User: The target is an IclR family transcriptional regulator domain-containing protein from Paraburkholderia sediminicola.

Target sequence: MELVVKEFGETASLHVRCGDRRVCVEVVDGTHSVRRVVPLGETLPIYAGESGRILLSGLIDQELQRQLDVAARNGIDCAALGRDVATAQHQGWIIGAGMRTPDVGSISIAIHGATRAVAALTVSGPLNRWTESAMKTALPRLLELIRPISVQFEKLAAE

Starting minibinder: SNRARRLKLALFYSLATGNPAAFERSLESAKRFVDSPDDDDEDRELKEQIRIAIRIYEENFGR

Modelled complex:
């Protein structure tokens, strides 16, 4: 994650699922004075944000449906959430450009264990700098830079 | 240290996959590392990350 922040300057964070929640387990702060702050240990509902959509994309169908039902009971638009999760399942990443968090750009990338996403690596910053175009342009290089983390999770899955 | 980083990732993976048996295998080593004297800023950060994993485990799989 240090290399991601060194190259792009925006905050990188790693999120994992725990029950019905997502937890921030690692953060490298962006290098700019105006930057996205992601607290280490931050705990949110699993359906929150781009990171949540990536984590939901790793669930087996029965558990995914259970989490969608929980989100619906908490007032979440589950048609929109379900479409985002399907996108994350299909391509392994998702971009938020101010729709869920105004003025924040966020790209979240699935990190797989054996066959399913088990973590989300998210790069986020002010949308006026970390634009949708910037995130799309950065994506191929982000995928290269996170490969060592993905290899570590794949090794853990094989043990 | 590399061993401490591997321990951290093993705990995070066990949480993410809902595998309490895998978490328990690393738990004693994790507690010993967290309780050891700090050597540098990297070890302090690793210990905080591991404390978070232990807290989350106990809240969700605790006795």
């Amino acid at each position: 994650m240090e290399l991601v922040v060194k190259e792009f300057g925006e905050t990188a964070s790693l999120h994992v699922r725990c029950g019905d929640r997502r937890v921030c387990v690692e953060v490298v702060d962006g290098t700019h004075s105006v930057r996205r702050v992601v607290p280490l240990g931050e705990t949110l509902p699993i359906y929150a944000g781009e990171s949540g959509r990536i984590l939901l994309s790793g669930l087996i169908d029965q558990e995914l449906q259970r989490q969608l039902d929980v989100a619906a009971r908490n007032g979440i638009d589950c048609a929109a959430l379900g479409r985002d999760v399907a996108t994350a399942q299909h391509q392994g990443w998702i971009i938020g450009a101010g729709m869920r968090t105004p003025d924040v750009g966020s790209i979240s990338i699935a990190i797989h264990g054996a066959t399913r996403a088990v973590a989300a690596l998210t790069v986020s910053g002010p949308l006026n700098r970390w634009t949708e175009s910037a995130m799309k342009t950065a994506l191929p290089r982000l995928l290269e830079l996170i490969r060592p983390i993905s290899v570590q999770f794949e090794k853990l899955a094989a043990e | 240290s590399n061993r401490a980083r591997r321990l951290k990732l093993a705990l995070f993976y066990s949480l993410a996959t809902g595998n309490p048996a895998a978490f328990e295998r690393s738990l004693e080593s994790a507690k010993r590392f967290v309780d050891s004297p700090d050597d540098d800023d990297e070890d302090r950060e690793l210990k905080e990350q591991i404390r978070i994993a232990i807290r989350i485990y106990e809240e969700n799989f605790g006795r």

Reply: Every structure and outcome here reflects how a prediction model sees the interface, not a laboratory measurement.

User: What happens if the binder changes leucine 9 to proline, leucine 15 to arginine, alanine 16 to threonine and arginine 55 to alanine?

Reply: The predicted effect is negative, and the variant has no reliable placement. In the starting binder's first helix, Leu9 rests against target Gln152 and Phe153, and Ala16 against target Val16 and Val118. Proline may disrupt that helix, though any of the mutations could contribute.

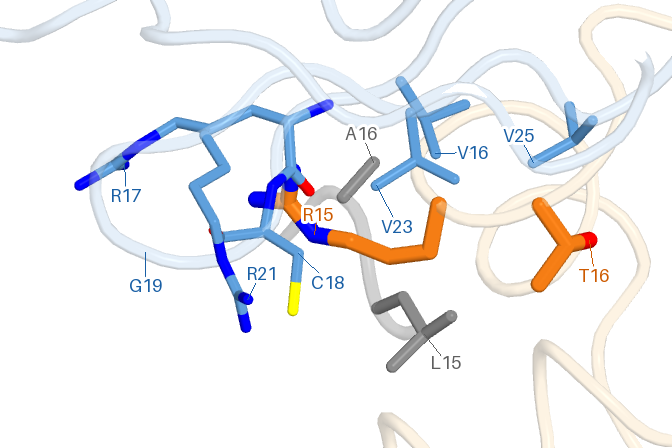
Alanine 16 to threonine and leucine 15 to arginine, overlaid on the earlier pose near target Val16, Arg17 and Cys18, with old side chains gray, new ones orange and target residues blue. In every panel, a dashed line is a polar contact in that particular model; the text follows the consensus of the predictions, so the two can differ.

User: And phenylalanine 12 to leucine, glutamate 48 to isoleucine and asparagine 60 to glutamine?

Reply: The modelled interaction stays about the same, so the start remains the incumbent. Leu12 still meets target Val25, suggesting that an aromatic ring is unnecessary there. Residue 48 only grazes target Leu40 either way, and Gln60 keeps the contact with target Cys18 but lacks asparagine's hydrogen bond to Arg21.

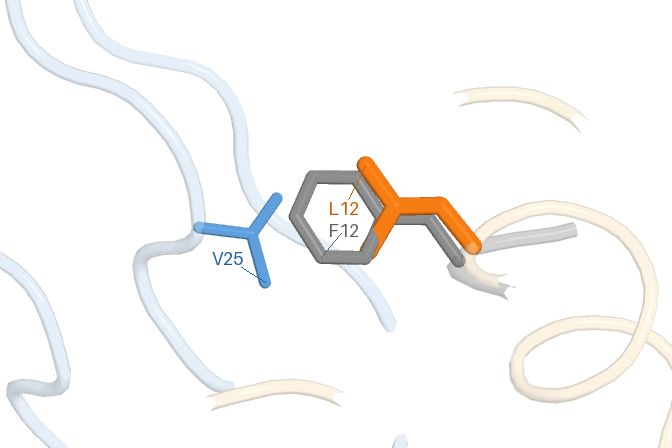
Phenylalanine 12 to leucine, beside target Val25.

User: What about arginine 6 to glutamine, alanine 16 to leucine and glutamine 49 to asparagine?

Reply: This variant is less likely to bind, by the model, and its position is uncertain. Glutamine lacks the charge behind Arg6's salt bridge to target Glu159. Leucine may also be too bulky where Ala16 nestles against target Val16 and Val118.

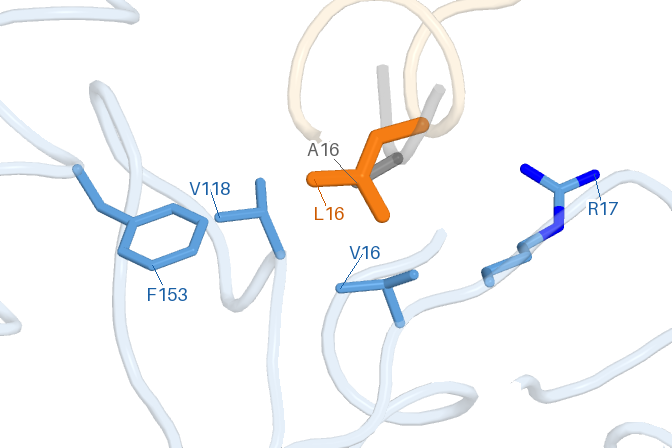
Alanine 16 to leucine, with target Val16, Arg17, Val118 and Phe153.

User: Suppose we change leucine 15 to phenylalanine, glutamate 48 to phenylalanine and asparagine 60 to aspartate?

Reply: That is expected to hurt. The binder's Leu15 and Glu48 lie at the interface's fringe, while its Asn60 meets target Cys18 and Arg21. Aspartate could in principle pair with that arginine, but no dependable pose emerges to explain the result.

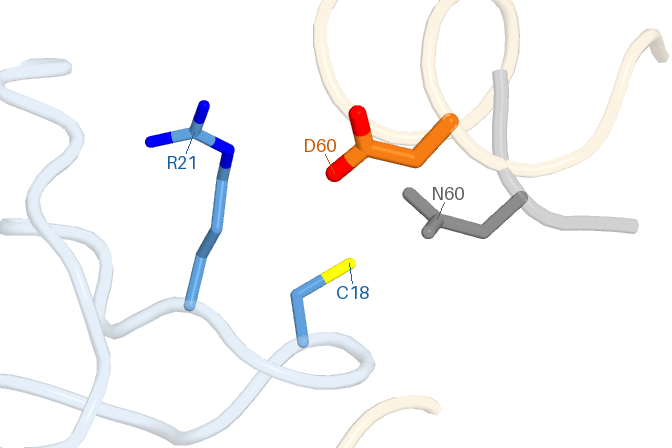
Asparagine 60 to aspartate, near target Cys18 and Arg21.

User: How about leucine 9 to asparagine, tyrosine 13 to phenylalanine, serine 29 to alanine and asparagine 60 to phenylalanine?

Reply: The modelled interaction gets stronger, making this the incumbent. Phe60, on the binder's third helix, lies against target Cys18 and Arg21, perhaps supplying more nonpolar surface than asparagine. The binder shifts: residue 13 keeps target Leu156 but trades Val118, Phe153 and Ala157 for Gln152. Asn9 loses leucine's contacts, and residue 29 stays clear of the target. No mutation can take sole credit.

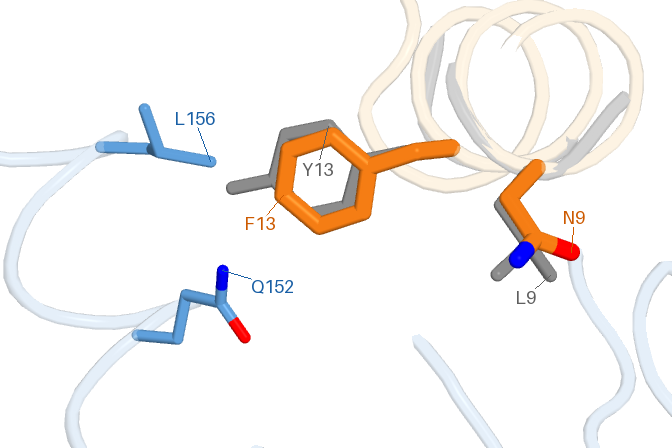
Tyrosine 13 to phenylalanine and leucine 9 to asparagine near target Gln152 and Leu156, with the old binder overlaid on the new pose.

User: From there, arginine 5 to glutamine and phenylalanine 61 to tyrosine?

Reply: The predicted effect is positive, and both mutations carry forward. Residue 5 has no consistent target contact before or after, and Tyr61 gains only a faint one with target Cys18. The contacts do little to explain the gain.

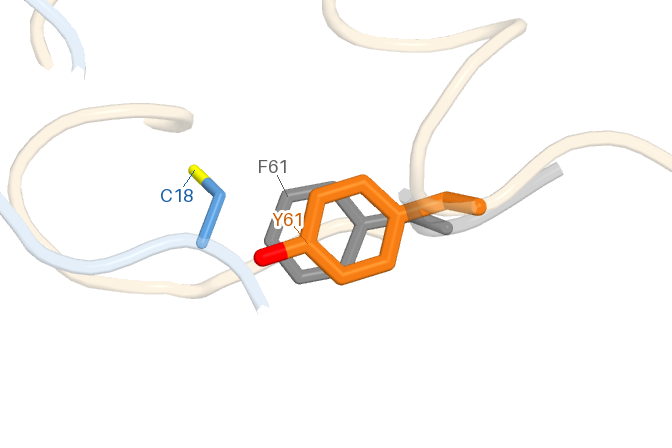
Phenylalanine 61 to tyrosine, beside target Cys18.

User: What of phenylalanine 12 to tyrosine, glutamine 49 to valine and isoleucine 56 to valine?

Reply: The variant is much less likely to bind, by the model, which cannot place it reliably. The incumbent's Phe12 sits against target Val25 and Leu40, nonpolar surroundings that may disfavor a hydroxyl. The shorter valines might also lose the contacts that binder Gln49 and Ile56 make with target Leu40 and Val23.

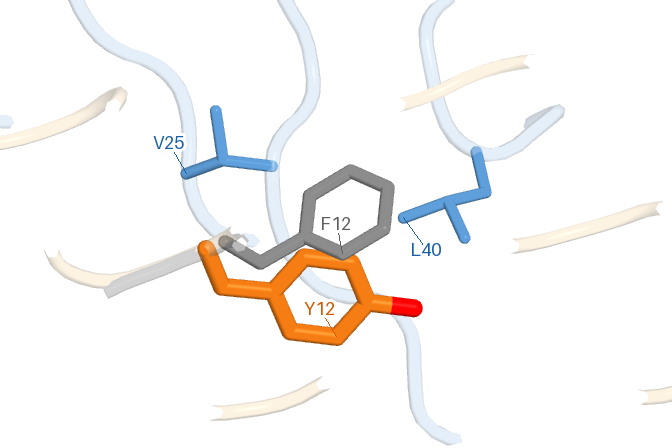
Phenylalanine 12 to tyrosine, overlaid on the earlier pose near target Val25 and Leu40.

User: And phenylalanine 12 to isoleucine, isoleucine 52 to valine and isoleucine 56 to leucine?

Reply: These are expected to help greatly, and all enter the incumbent. Residue 12 keeps target Val25 and exchanges Leu40 for Phe153. Val52 rests on target Leu40, which isoleucine only brushed, and Leu56 retains target Val23. As the pose shifts, binder Lys8 forms a salt bridge with target Glu26, and binder Asn9 a hydrogen bond with target Gln152, though binder Glu59 loses its bridge to target Arg21. Together, the reshaped nonpolar side chains may let the helices seat better.

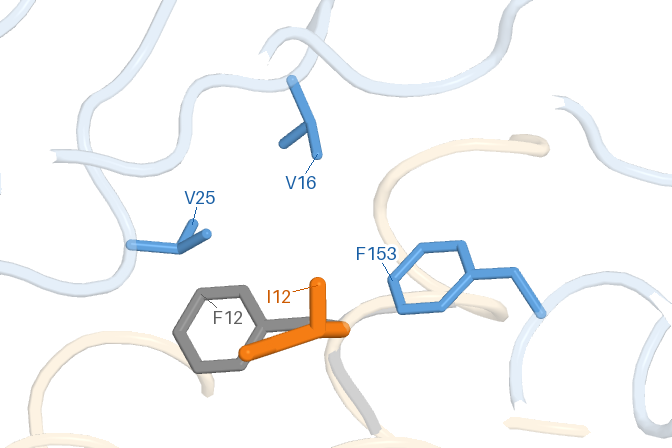
Phenylalanine 12 to isoleucine near target Val16, Val25 and Phe153, with the old binder overlaid on the new pose.

User: What if we change leucine 15 to methionine, glutamate 48 to phenylalanine, leucine 56 to threonine and tyrosine 61 to aspartate?

Reply: The modelled interaction gets much weaker. Met15 only skims target Val16 and Cys18, where leucine sat firmly, and Asp61 loses tyrosine's light contacts around target Cys18. Thr56 still reaches target Val23, but with a smaller, more polar side chain. Phe48's firmer contact with target Leu40 apparently cannot compensate.

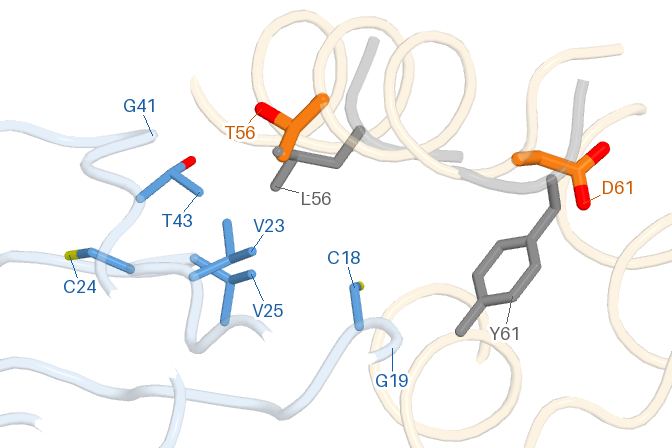
Leucine 56 to threonine and tyrosine 61 to aspartate, near target Cys18, Gly19 and Val23.

User: How do alanine 10 to valine, phenylalanine 60 to proline and tyrosine 61 to leucine fare?

Reply: The predicted effect is strongly negative, with no trustworthy pose. The incumbent's Phe60 covers target Cys18, Arg21 and Val23, whereas its Ala10 and Tyr61 are peripheral. Proline removes that broad ring and may distort the helix, making it a plausible cause.

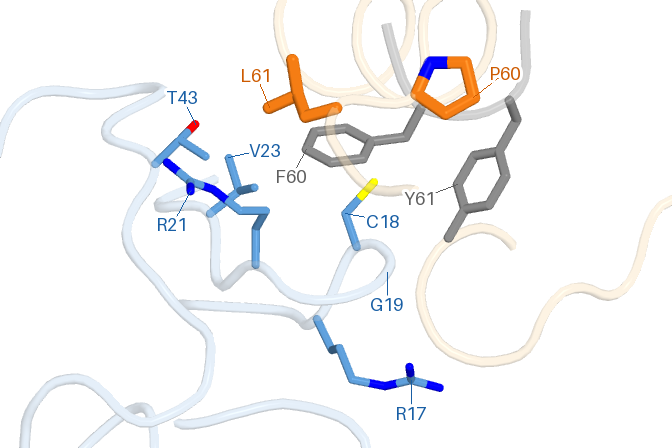
Phenylalanine 60 to proline and tyrosine 61 to leucine, near target Cys18, Arg21 and Val23.

User: What about isoleucine 12 to tyrosine with phenylalanine 13 to tyrosine?

Reply: The pair is expected to hurt badly. Tyr12 hydrogen-bonds to the backbone of target Val25 and reaches Leu14, but loses Phe153. Tyr13 keeps phenylalanine's contacts with target Val118, Phe153, Leu156 and Ala157, while binder Phe60 slips off target Val23. Burying hydroxyls in this greasy region may cost more than the new bond repays.

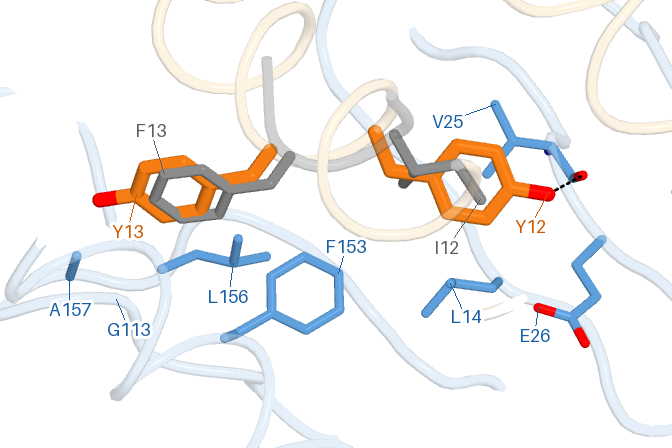
Phenylalanine 13 to tyrosine and isoleucine 12 to tyrosine, with target Leu14, Val25, Phe153 and Leu156.

User: And leucine 15 to phenylalanine, glutamate 45 to leucine and glutamine 49 to methionine?

Reply: By the model, binding becomes far less likely, and the placement is unresolved. Removing binder Glu45 should ease repulsion from target Glu2. However, a rigid ring may not fit where Leu15 meets target Val16 and Cys18, and methionine could alter Gln49's contact with target Glu26.

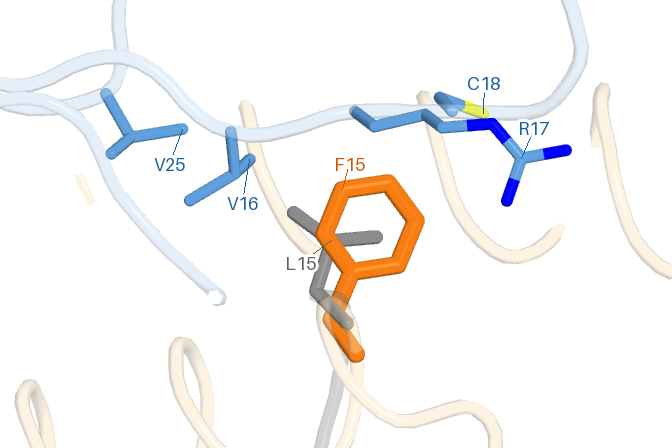
Leucine 15 to phenylalanine, near target Val16, Arg17, Cys18 and Val25.

User: Suppose we take arginine 55 to methionine, phenylalanine 60 to histidine and tyrosine 61 to leucine?

Reply: The modelled interaction weakens sharply, leaving no clear pose. Binder Arg55 and Tyr61 touch the target only lightly. Histidine, smaller and more polar than Phe60, may cover target Cys18, Arg21 and Val23 poorly, although Leu61 could also be responsible.

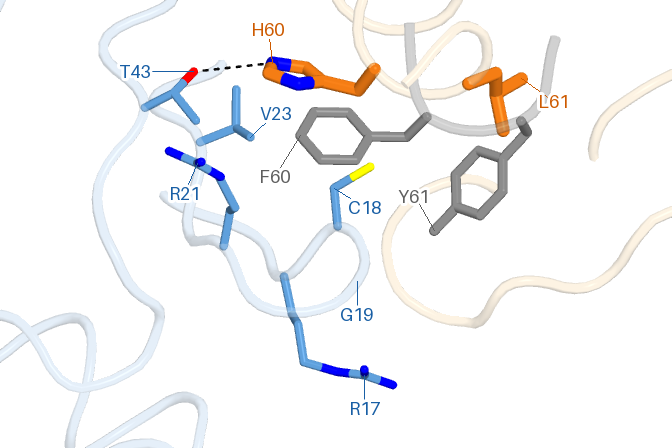
Phenylalanine 60 to histidine and tyrosine 61 to leucine, near target Cys18, Arg21 and Val23.

User: What about lysine 8 to tyrosine, glutamate 48 to lysine, leucine 56 to methionine and phenylalanine 60 to proline?

Reply: The predicted effect is large and negative, and the model finds no convincing arrangement. Tyrosine cannot make Lys8's salt bridge to target Glu26. Binder Leu56 and Phe60 both rest on target Val23, so replacing them together may undo the third helix's grip.

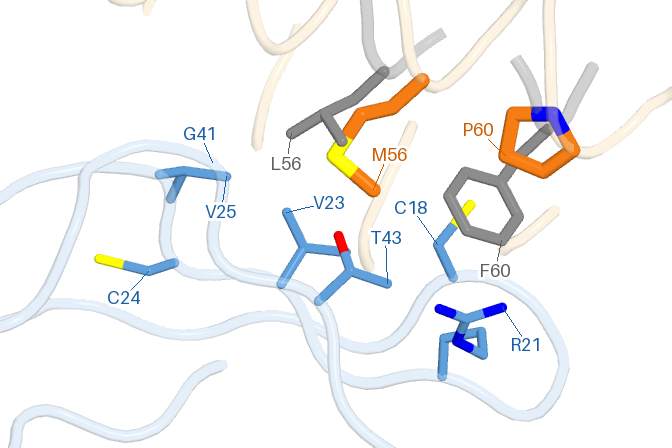
Leucine 56 to methionine and phenylalanine 60 to proline, near target Cys18, Arg21 and Val23.

User: And alanine 10 to valine, isoleucine 12 to phenylalanine and glutamate 45 to alanine?

Reply: This combination is expected to hurt. Phe12 keeps target Val25 but loses Phe153, while binder Leu15 and Phe60 lose target Cys18 and Val23, respectively. Val10, like alanine, only grazes target Leu156. Poorer nonpolar fit seems to outweigh both removing Glu45's repulsion and regaining binder Arg6's salt bridge to target Glu159.

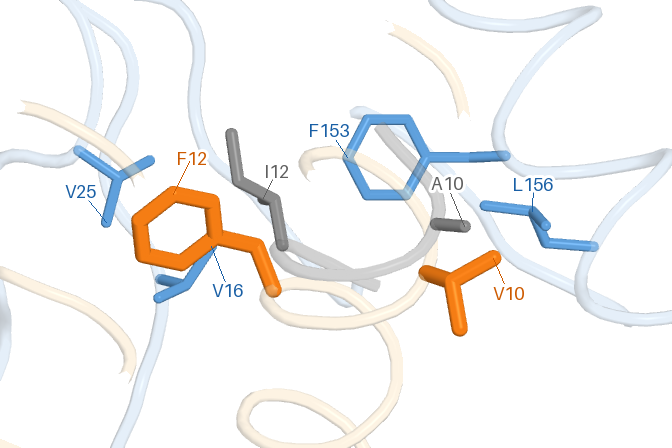
Isoleucine 12 to phenylalanine and alanine 10 to valine, with target Val16, Val25, Phe153 and Leu156.

User: How about lysine 8 to glutamate, phenylalanine 13 to methionine, phenylalanine 60 to threonine and tyrosine 61 to glutamate?

Reply: The variant is far less likely to bind, by the model, and cannot be positioned with confidence. Glu8 would face target Glu26 with a like charge. The binder also gives up the rings covering target Phe153 and Leu156 on one side and Cys18 and Val23 on the other, so several causes are plausible.

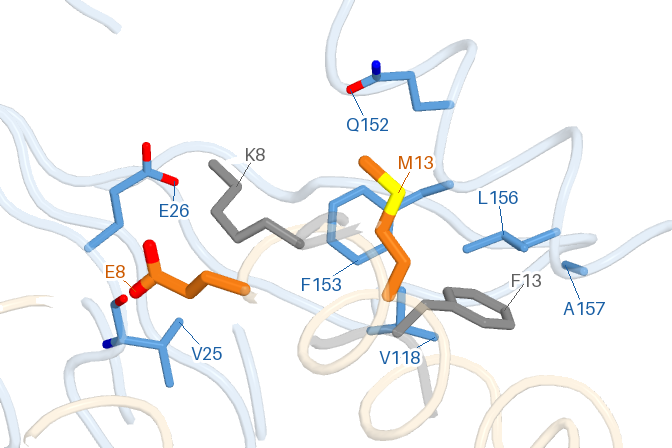
Phenylalanine 13 to methionine and lysine 8 to glutamate, with target Glu26, Phe153 and Leu156.

User: What of glutamate 48 to arginine, glutamine 49 to isoleucine and alanine 53 to asparagine?

Reply: The modelled interaction gets stronger, and this becomes the incumbent. Where alanine made no lasting contact, Asn53 lies against target Val25 and hydrogen-bonds to its backbone. Arg48 leans on target Leu40, which glutamate only skimmed, and Ile49 keeps the contact with target Glu26. Binder Glu45 also leaves target Glu2. Anchoring to the strand's backbone may help, though its share is not isolated.

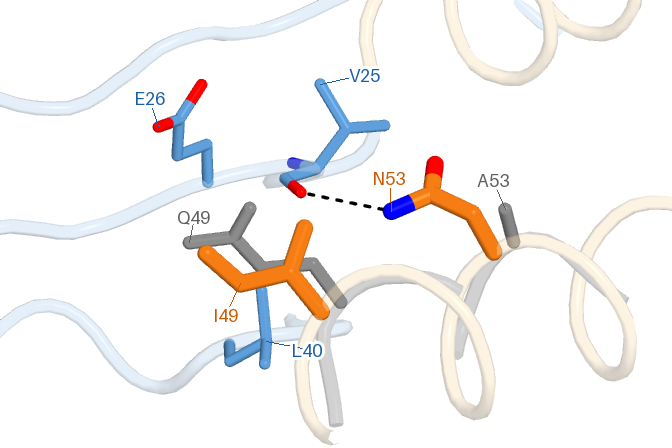
Glutamine 49 to isoleucine and alanine 53 to asparagine, with target Val25, Glu26 and Leu40.

User: And lysine 8 to leucine, lysine 31 to glutamine and arginine 63 to glutamine?

Reply: The predicted effect is about neutral, so the incumbent stays. Leu8 still touches target Glu26 without the salt bridge, and a new hydrogen bond from binder Gln5 to that glutamate may compensate. Residues 31 and 63 stay off the interface.

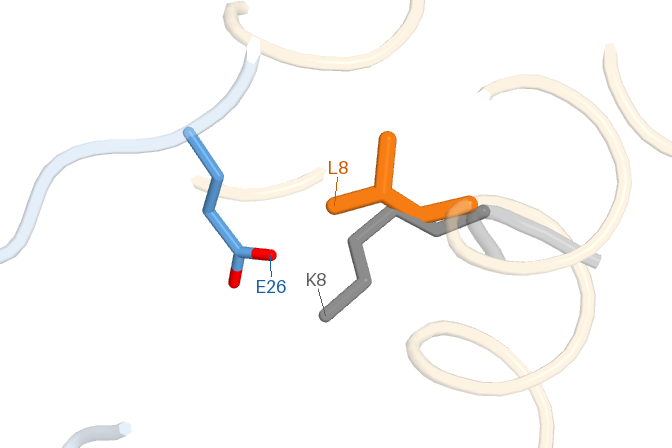
Lysine 8 to leucine, beside target Glu26.

User: Which design is best overall?

Reply: The incumbent that introduces Arg48, Ile49 and Asn53. It has a confidently modelled interface and is much more likely to bind than the start, by the model.

Final sequence: SNRAQRLKNALIFSLATGNPAAFERSLEAAKRFVDSPDDDDEDRELKRIIRVNIRLYEEFYGR

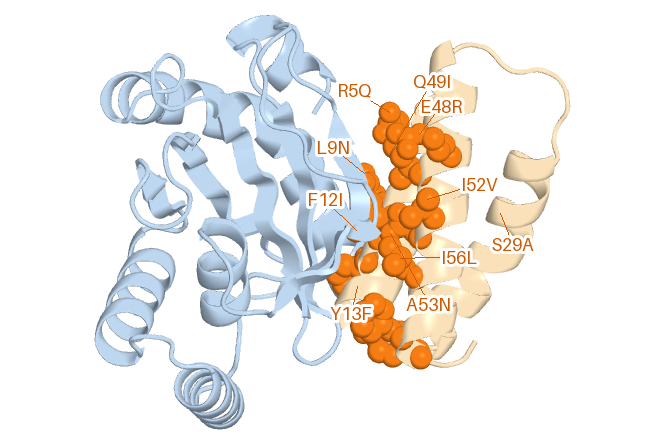
The whole final complex, with the target pale blue, the binder pale orange and side chains that differ from the start as orange spheres.

User: What does this target want from a binder?

Reply: The predictions favor closely fitted nonpolar side chains on the first and third helices, though mutations come in groups, so individual preferences are inferences. On the first, Ile12 spans target Leu14, Val25 and Phe153, Phe13 covers target Phe153, Leu156 and Ala157, and Leu15 and a small Ala16 meet target Val16. On the third, Val52 meets target Leu40, Leu56 meets target Val23, and Phe60 covers target Cys18, Arg21 and Val23.

Polar partners complete the interface: binder Asn53 for target Val25's backbone, binder Asn9 for target Gln152, and binder Lys8 for target Glu26, although that salt bridge appears replaceable.

The predictions argue against tyrosine at binder position 12, larger residues at 15 or 16, negative charge at 8, proline in the contacting helices, and giving up Leu56, Phe60 or Tyr61.